# Designing a minibinder for D,D-heptose 1,7-bisphosphate phosphatase

Target sequence, from bacterial D,D-heptose 1,7-bisphosphate phosphatase: MKERAVFLDRDGVINKVIFRDGHPASPRNLKEFVLNDGIRQAIRKLKDFGFRIIVVSNQPDVARGEITQGLLDLVTQRMRWEIPIDDVYICPHDDIHQCSCRKPKPGMLFKAAYQWEIDLSSSFLIGDTWKDIEAGKAAGCKTILLNAPYNQDVHCDFRVKLLAEAVDIIVTTPV

Starting minibinder, 78 residues: RRRRRSDLSPEEAAEDARMLPILRKVLRKNLADQDYAEQVFEVVKDLTPEDAFDYLDEVLTNPGTDPKELLARVRARA

Structure prediction before any mutation:
Amino acid sequence: MKERAVFLDRDGVINKVIFRDGHPASPRNLKEFVLNDGIRQAIRKLKDFGFRIIVVSNQPDVARGEITQGLLDLVTQRMRWEIPIDDVYICPHDDIHQCSCRKPKPGMLFKAAYQWEIDLSSSFLIGDTWKDIEAGKAAGCKTILLNAPYNQDVHCDFRVKLLAEAVDIIVTTPV
Amino acid sequence: RRRRRSDLSPEEAAEDARMLPILRKVLRKNLADQDYAEQVFEVVKDLTPEDAFDYLDEVLTNPGTDPKELLARVRARA
Repeated sequence: MKERAVFLDRDGVINKVIFRDGHPASPRNLKEFVLNDGIRQAIRKLKDFGFRIIVVSNQPDVARGEITQGLLDLVTQRMRWEIPIDDVYICPHDDIHQCSCRKPKPGMLFKAAYQWEIDLSSSFLIGDTWKDIEAGKAAGCKTILLNAPYNQDVHCDFRVKLLAEAVDIIVTTPV
Repeated sequence: RRRRRSDLSPEEAAEDARMLPILRKVLRKNLADQDYAEQVFEVVKDLTPEDAFDYLDEVLTNPGTDPKELLARVRARA
């Protein structure tokens, strides 16, 4: 049988967003990478229920020259040291590159599904932006939006305030 | 007081062992001076992962500074 996964956005889900000029942004150094409250317990519960934990992240700051690939690699290793993630897929492109991997396109989810033999229709995506939700819908996942001031107009299958609520939805949803 | 590497659980020690070769490659790829990159790695390999990331943040914000001086700065803030 194929595996089930929970696809996680990084910024705003795994780690706290940074606000720059009033907009949510990614960390630009190691000390700005701070885990969200409840993420460790959430991932532990999901893994205990047999889900693969796959991170899917847009990191356009690489293409914009705001961070180096080296910094991104170190942030990624710190994340993997602190929480038990099965795999990480990162799109370093900006919108103008018209790549196949940048959310809202489902390319990273499809790549993960191929590599891990994931049944996308029995899998979930947790995100905090419309791009996350559209990528999950396009891949055939159930979508959960972590509520934030910048996403009030986003339509999704579920909207939650806390990661623990997302976990409860996932573990109680029939296959 | 910060932990020593010998204080790691077996699970932590296994993840640290997996991480160290990756960190060495990342440092060599991203620091132009290969002797400097190896000096930084020699400090990192003796630190717990927690201390290593604090140290690496200092390295990234102070490129080219003596690796032992940077370690002393991090320890003074602990």

The site is mostly helical. It spans the target's Gln69 to Trp81, where hydrophobic Leu74 and Trp81 lie among polar Asp73, Gln77 and Arg78, and extends to a patch around Leu30. The binder faces it with helices 1 and 3.

All structures and binding changes described here are computed, not measured. Each trial is built on and compared with the reference, the best design so far.

## Trial 1

What does Phe53→Ala do to binding? Predicted binding falls sharply, and the change is dropped. In binder helix 3, Phe53 rests against the target's Leu30, Arg78 and Trp81. With alanine, the binder cannot be placed reliably, which suggests that the large ring anchors the interface.

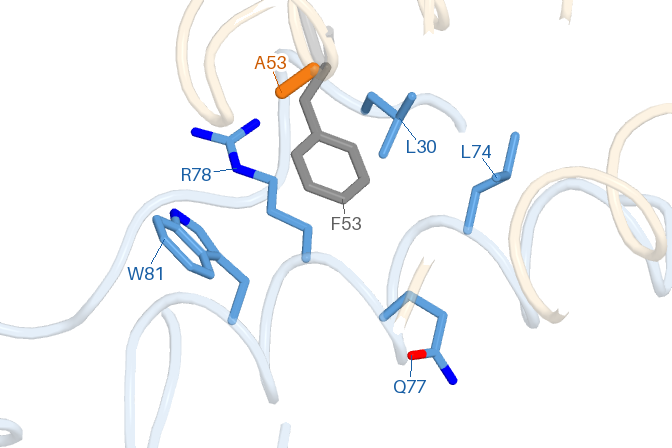
Phe53→Ala laid onto the reference pose, with the old side chain gray, the new one orange, and target Leu30, Leu74, Gln77, Arg78 and Trp81 blue. Throughout, dashed lines are the polar contacts of just the one model drawn; the description keeps to bonds found in a majority of the models.

## Trial 2

True or false: would Arg18→Ala boost affinity? False; predicted affinity goes down, so arginine stays. Neither side chain at this position in binder helix 1 holds a lasting contact with the target, so the contacts do not explain the loss.

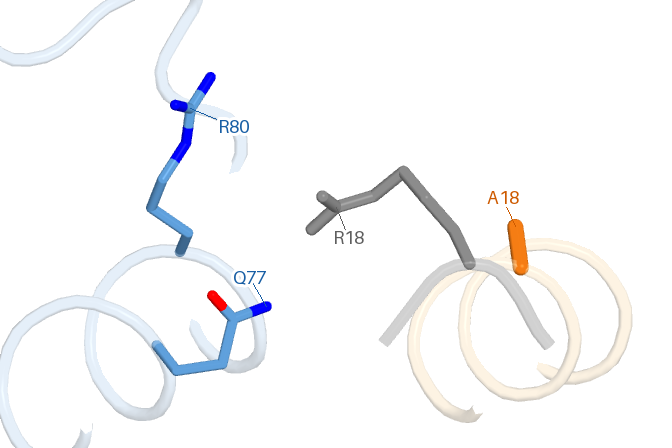
Arg18→Ala, with target Gln77 and Arg80.

## Trial 3

Does Phe41→Tyr reduce affinity? No, it raises the predicted affinity, and Tyr41 joins the reference. The change adds a hydroxyl to a ring in binder helix 2. Neither ring engages the target steadily, so any benefit is presumably indirect.

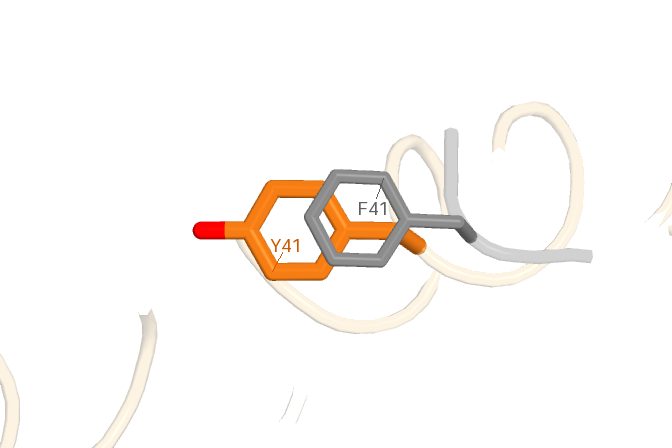
Phe41→Tyr, with no target residue near enough to show.

## Trial 4

How does Phe53→Met affect binding? Modelled binding is greatly reduced, and Phe53 is retained. Its ring reaches from binder helix 3 to the target's Leu30, Gln77, Arg78 and Trp81, whereas methionine leaves the binder's placement uncertain. A flexible hydrophobic chain seems a poor substitute for a broad, rigid ring.

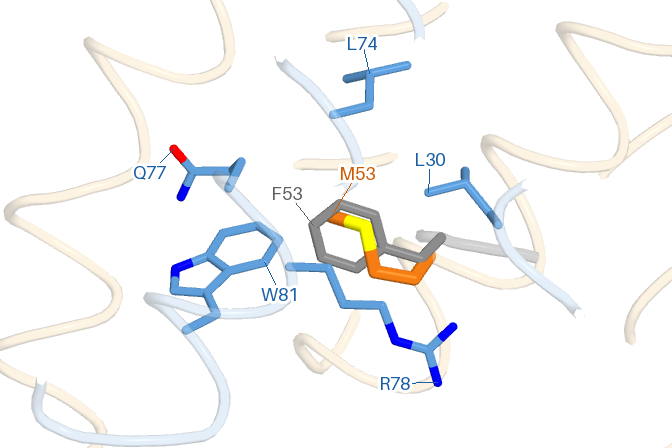
Phe53→Met, with target Leu30, Leu74, Gln77, Arg78 and Trp81.

## Trial 5

Is it true that Asp57→Glu boosts affinity? Yes, predicted affinity rises greatly, and Glu57 is carried forward. From binder helix 3, both acids lie against target Leu30 and hydrogen-bond to its backbone. Glutamate, however, gives up aspartate's packing and salt bridge with target Lys31.

Elsewhere, binder Phe53 and Leu56 now meet target Leu74, and binder Ile22 meets target Gln77, while binder Asp16 and Leu20 lose touch with target Trp81. The extra methylene may preserve the backbone bond while letting the helices settle more favorably around Leu74.

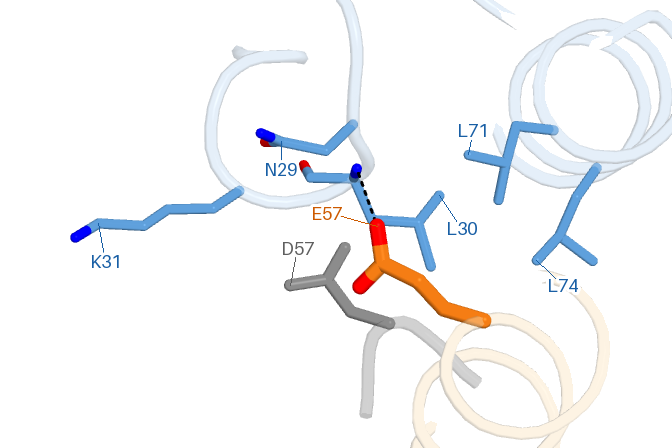
Asp57→Glu, with target Asn29, Leu30, Lys31, Leu71 and Leu74.

## Trial 6

Does Lys29→Tyr reduce affinity? Yes, it lowers the computed affinity, and the reference stands. In binder helix 1, Lys29 forms a salt bridge with target Asp73, while tyrosine finds no lasting partner on the target. Losing the charge pair is the likely cost.

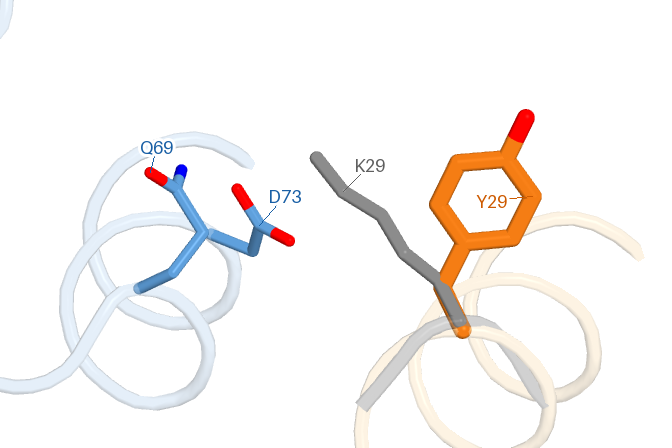
Lys29→Tyr, with target Gln69 and Asp73.

## Trial 7

What follows for binding from Leu23→Asp? Binding is predicted to be much weaker, so leucine remains. From binder helix 1, Leu23 only grazes target Leu74 and Gln77, and aspartate makes no persistent contact. Binder Leu60 picks up target Leu71, but binder Ile22 loses target Gln77. So large a loss from so light a contact suggests that a charge here disturbs the binder's own hydrophobic packing.

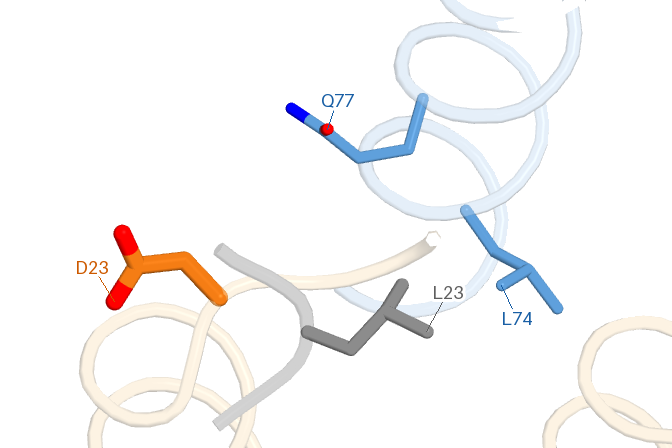
Leu23→Asp, with target Leu74 and Gln77.

## Trial 8

True or false: would Ile22→Val, Lys29→Pro and Phe53→Met together boost affinity? False; expected affinity drops steeply, and none is kept. In binder helix 1, Val22 preserves isoleucine's contact with target Gln77, but Pro29 loses the salt bridge to target Asp73 and may distort the helix. In helix 3, Met53 keeps target Arg78 and Trp81 but loses Leu74 and Gln77. Binder Val26 gains contact with Gln77.

Phe53→Met is damaging alone in trial 4, so it probably contributes, although its share here is unknown.

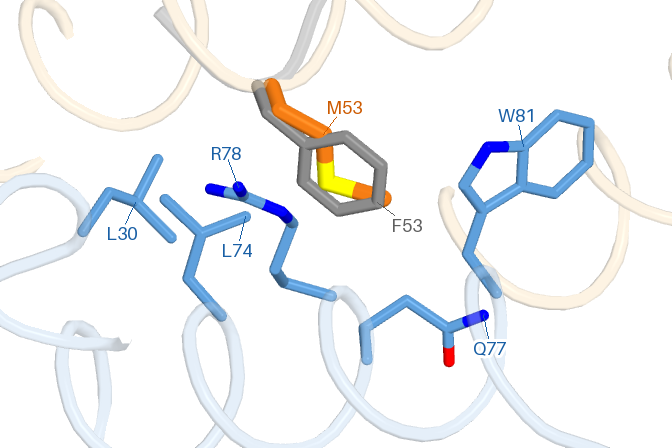
Phe53→Met, with target Leu30, Leu74, Gln77, Arg78 and Trp81.

## Trial 9

Do Arg4→Asp, Asn30→His and Pro49→Met together reduce affinity? No, they raise the predicted affinity, and all three enter the reference. Binder position 4, in a loop, has no regular target contact before or after.

In binder helix 1, His30 keeps asparagine's hydrogen bond to target Asp73 and its contact with Gly70. It loses the bond to Gly70's backbone but adds packing against Gln69 and Asp73. In helix 3, Met49 sits against target Trp81, as proline does, and elsewhere binder Asp16 regains its hydrogen bond to Trp81. The broader histidine contact may help, but no single change can be credited.

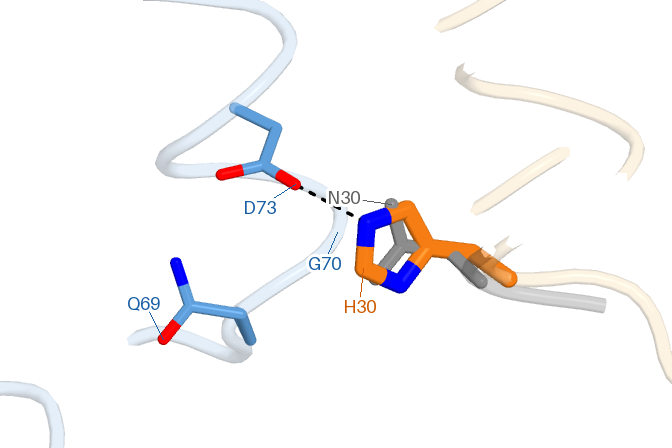
Asn30→His, with target Gln69, Gly70 and Asp73.

## Trial 10

What do Glu15→Ala, Glu50→Met and Leu56→Met together do to binding? Predicted binding is essentially unaltered, and the set is not adopted. Position 15 in binder helix 1 still brushes target Trp81 but no longer Arg80. In helix 3, position 50 stays against target Trp81 and position 56 against Leu74. These contacts appear tolerant of substitution, though opposing effects could cancel.

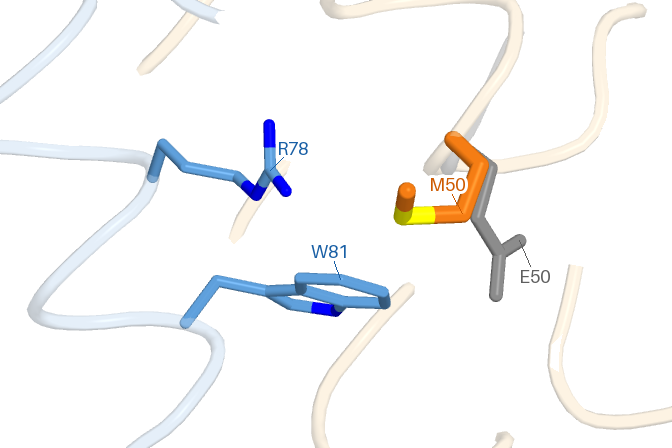
Glu50→Met, with target Arg78 and Trp81.

## Trial 11

Is it true that Val43→Ile boosts affinity? No, modelled affinity stays about level, and valine remains. Neither residue in binder helix 2 has a sustained target contact, so the added carbon seems to offer the interface nothing.

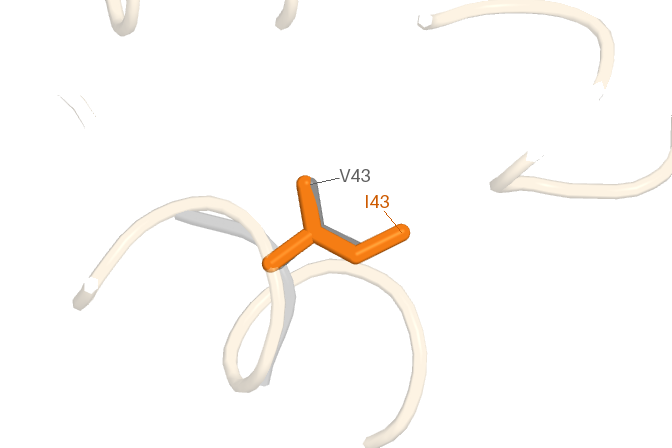
Val43→Ile, with no target residue near enough to show.

## Trial 12

Does Arg18→Ala reduce the current reference's affinity? No, it leaves predicted affinity roughly as it is, and is not adopted. Arg18 in binder helix 1 now skims target Arg80, a contact alanine lacks. Binder Met19 also loses target Gln77, and binder Arg1 comes near the similarly charged target Arg40.

These contacts do not explain the difference from trial 2, but the comparison suggests that a change's effect depends on the design around it.

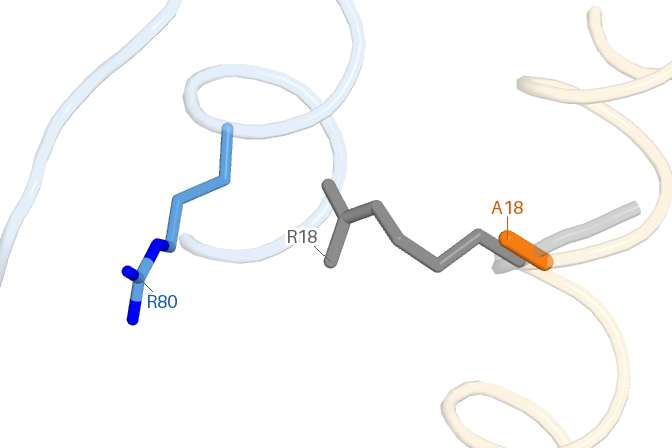
Arg18→Ala, with target Arg80.

## Trial 13

How does Glu57→Arg affect binding? Computed binding is much reduced, so Glu57 stays. Arginine in binder helix 3 still touches target Leu30 but loses the hydrogen bond to its backbone, and now lies against the positive target Lys31. Removing a hydrogen-bond acceptor and adding charge repulsion probably both hurt.

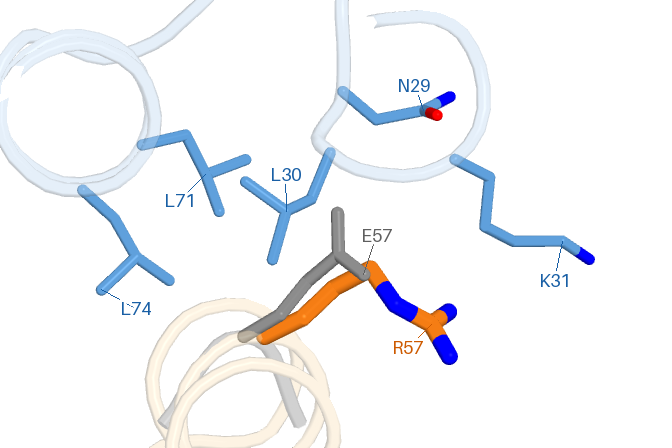
Glu57→Arg, with target Asn29, Leu30, Lys31, Leu71 and Leu74.

## Trial 14

True or false: would Ala78→Gln boost affinity? False; predicted affinity hardly moves, and the reference holds. The binder's last residue lies in a loop and has no consistent target contact in either form. Binder Leu60 gains contact with target Leu71, without evident benefit.

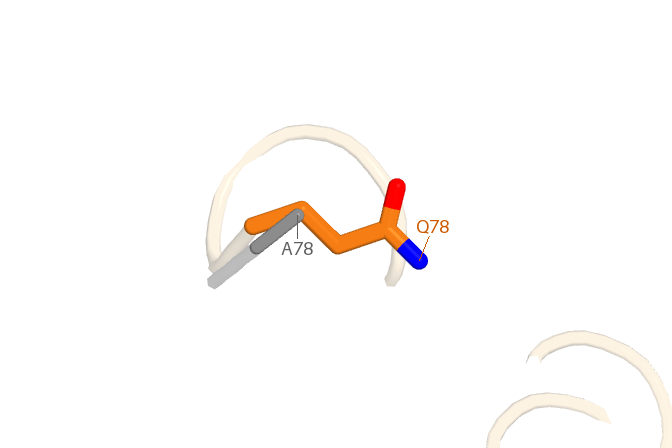
Ala78→Gln, with no target residue near enough to show.

## Trial 15

Does Arg5→Pro reduce affinity? No, expected affinity is about the same, and the change is not kept. Neither residue in this binder loop holds onto the target, which may be why losing a charge and stiffening the backbone matter little.

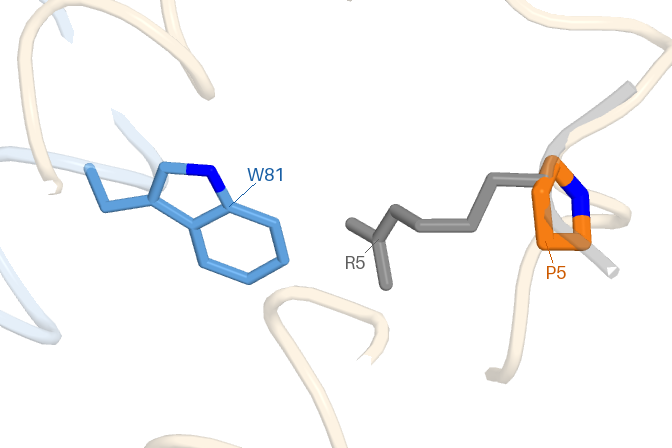
Arg5→Pro, with target Trp81.

## What this target wants from a binder

The best design comes from trial 9 and is predicted to bind far better than the start. It carries Arg4→Asp, Asn30→His, Phe41→Tyr, Pro49→Met and Asp57→Glu.

Final sequence: RRRDRSDLSPEEAAEDARMLPILRKVLRKHLADQDYAEQVYEVVKDLTMEDAFDYLEEVLTNPGTDPKELLARVRARA

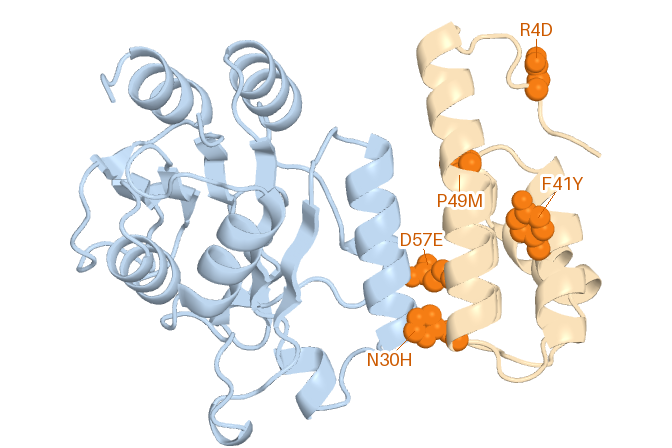
The final complex, with the target pale blue, the binder pale orange and side chains that differ from the start as orange spheres.

On binder helix 3, the predictions favor phenylalanine at 53, spanning target Leu74, Gln77, Arg78 and Trp81. At 57 they favor an acid bonded to target Leu30's backbone, with glutamate well ahead of aspartate. Binder Leu56 and Leu60 give target Leu74 hydrophobic cover, while binder Met49 and Glu50 lie against target Trp81.

On helix 1, they favor a positive Lys29 opposite target Asp73 and a hydrophobic Leu23. Binder His30 also bonds to Asp73, though its benefit, like those of Met49 and Asp4, is untested alone. Binder Asp16, Met19 and Ile22 complete the contacts around target Gln77 and Trp81. Away from the interface, binder Tyr41 is favored over phenylalanine.

The predictions argue against alanine or methionine at binder position 53, a positive charge at 57, an acid at 23, and losing the salt bridge at 29.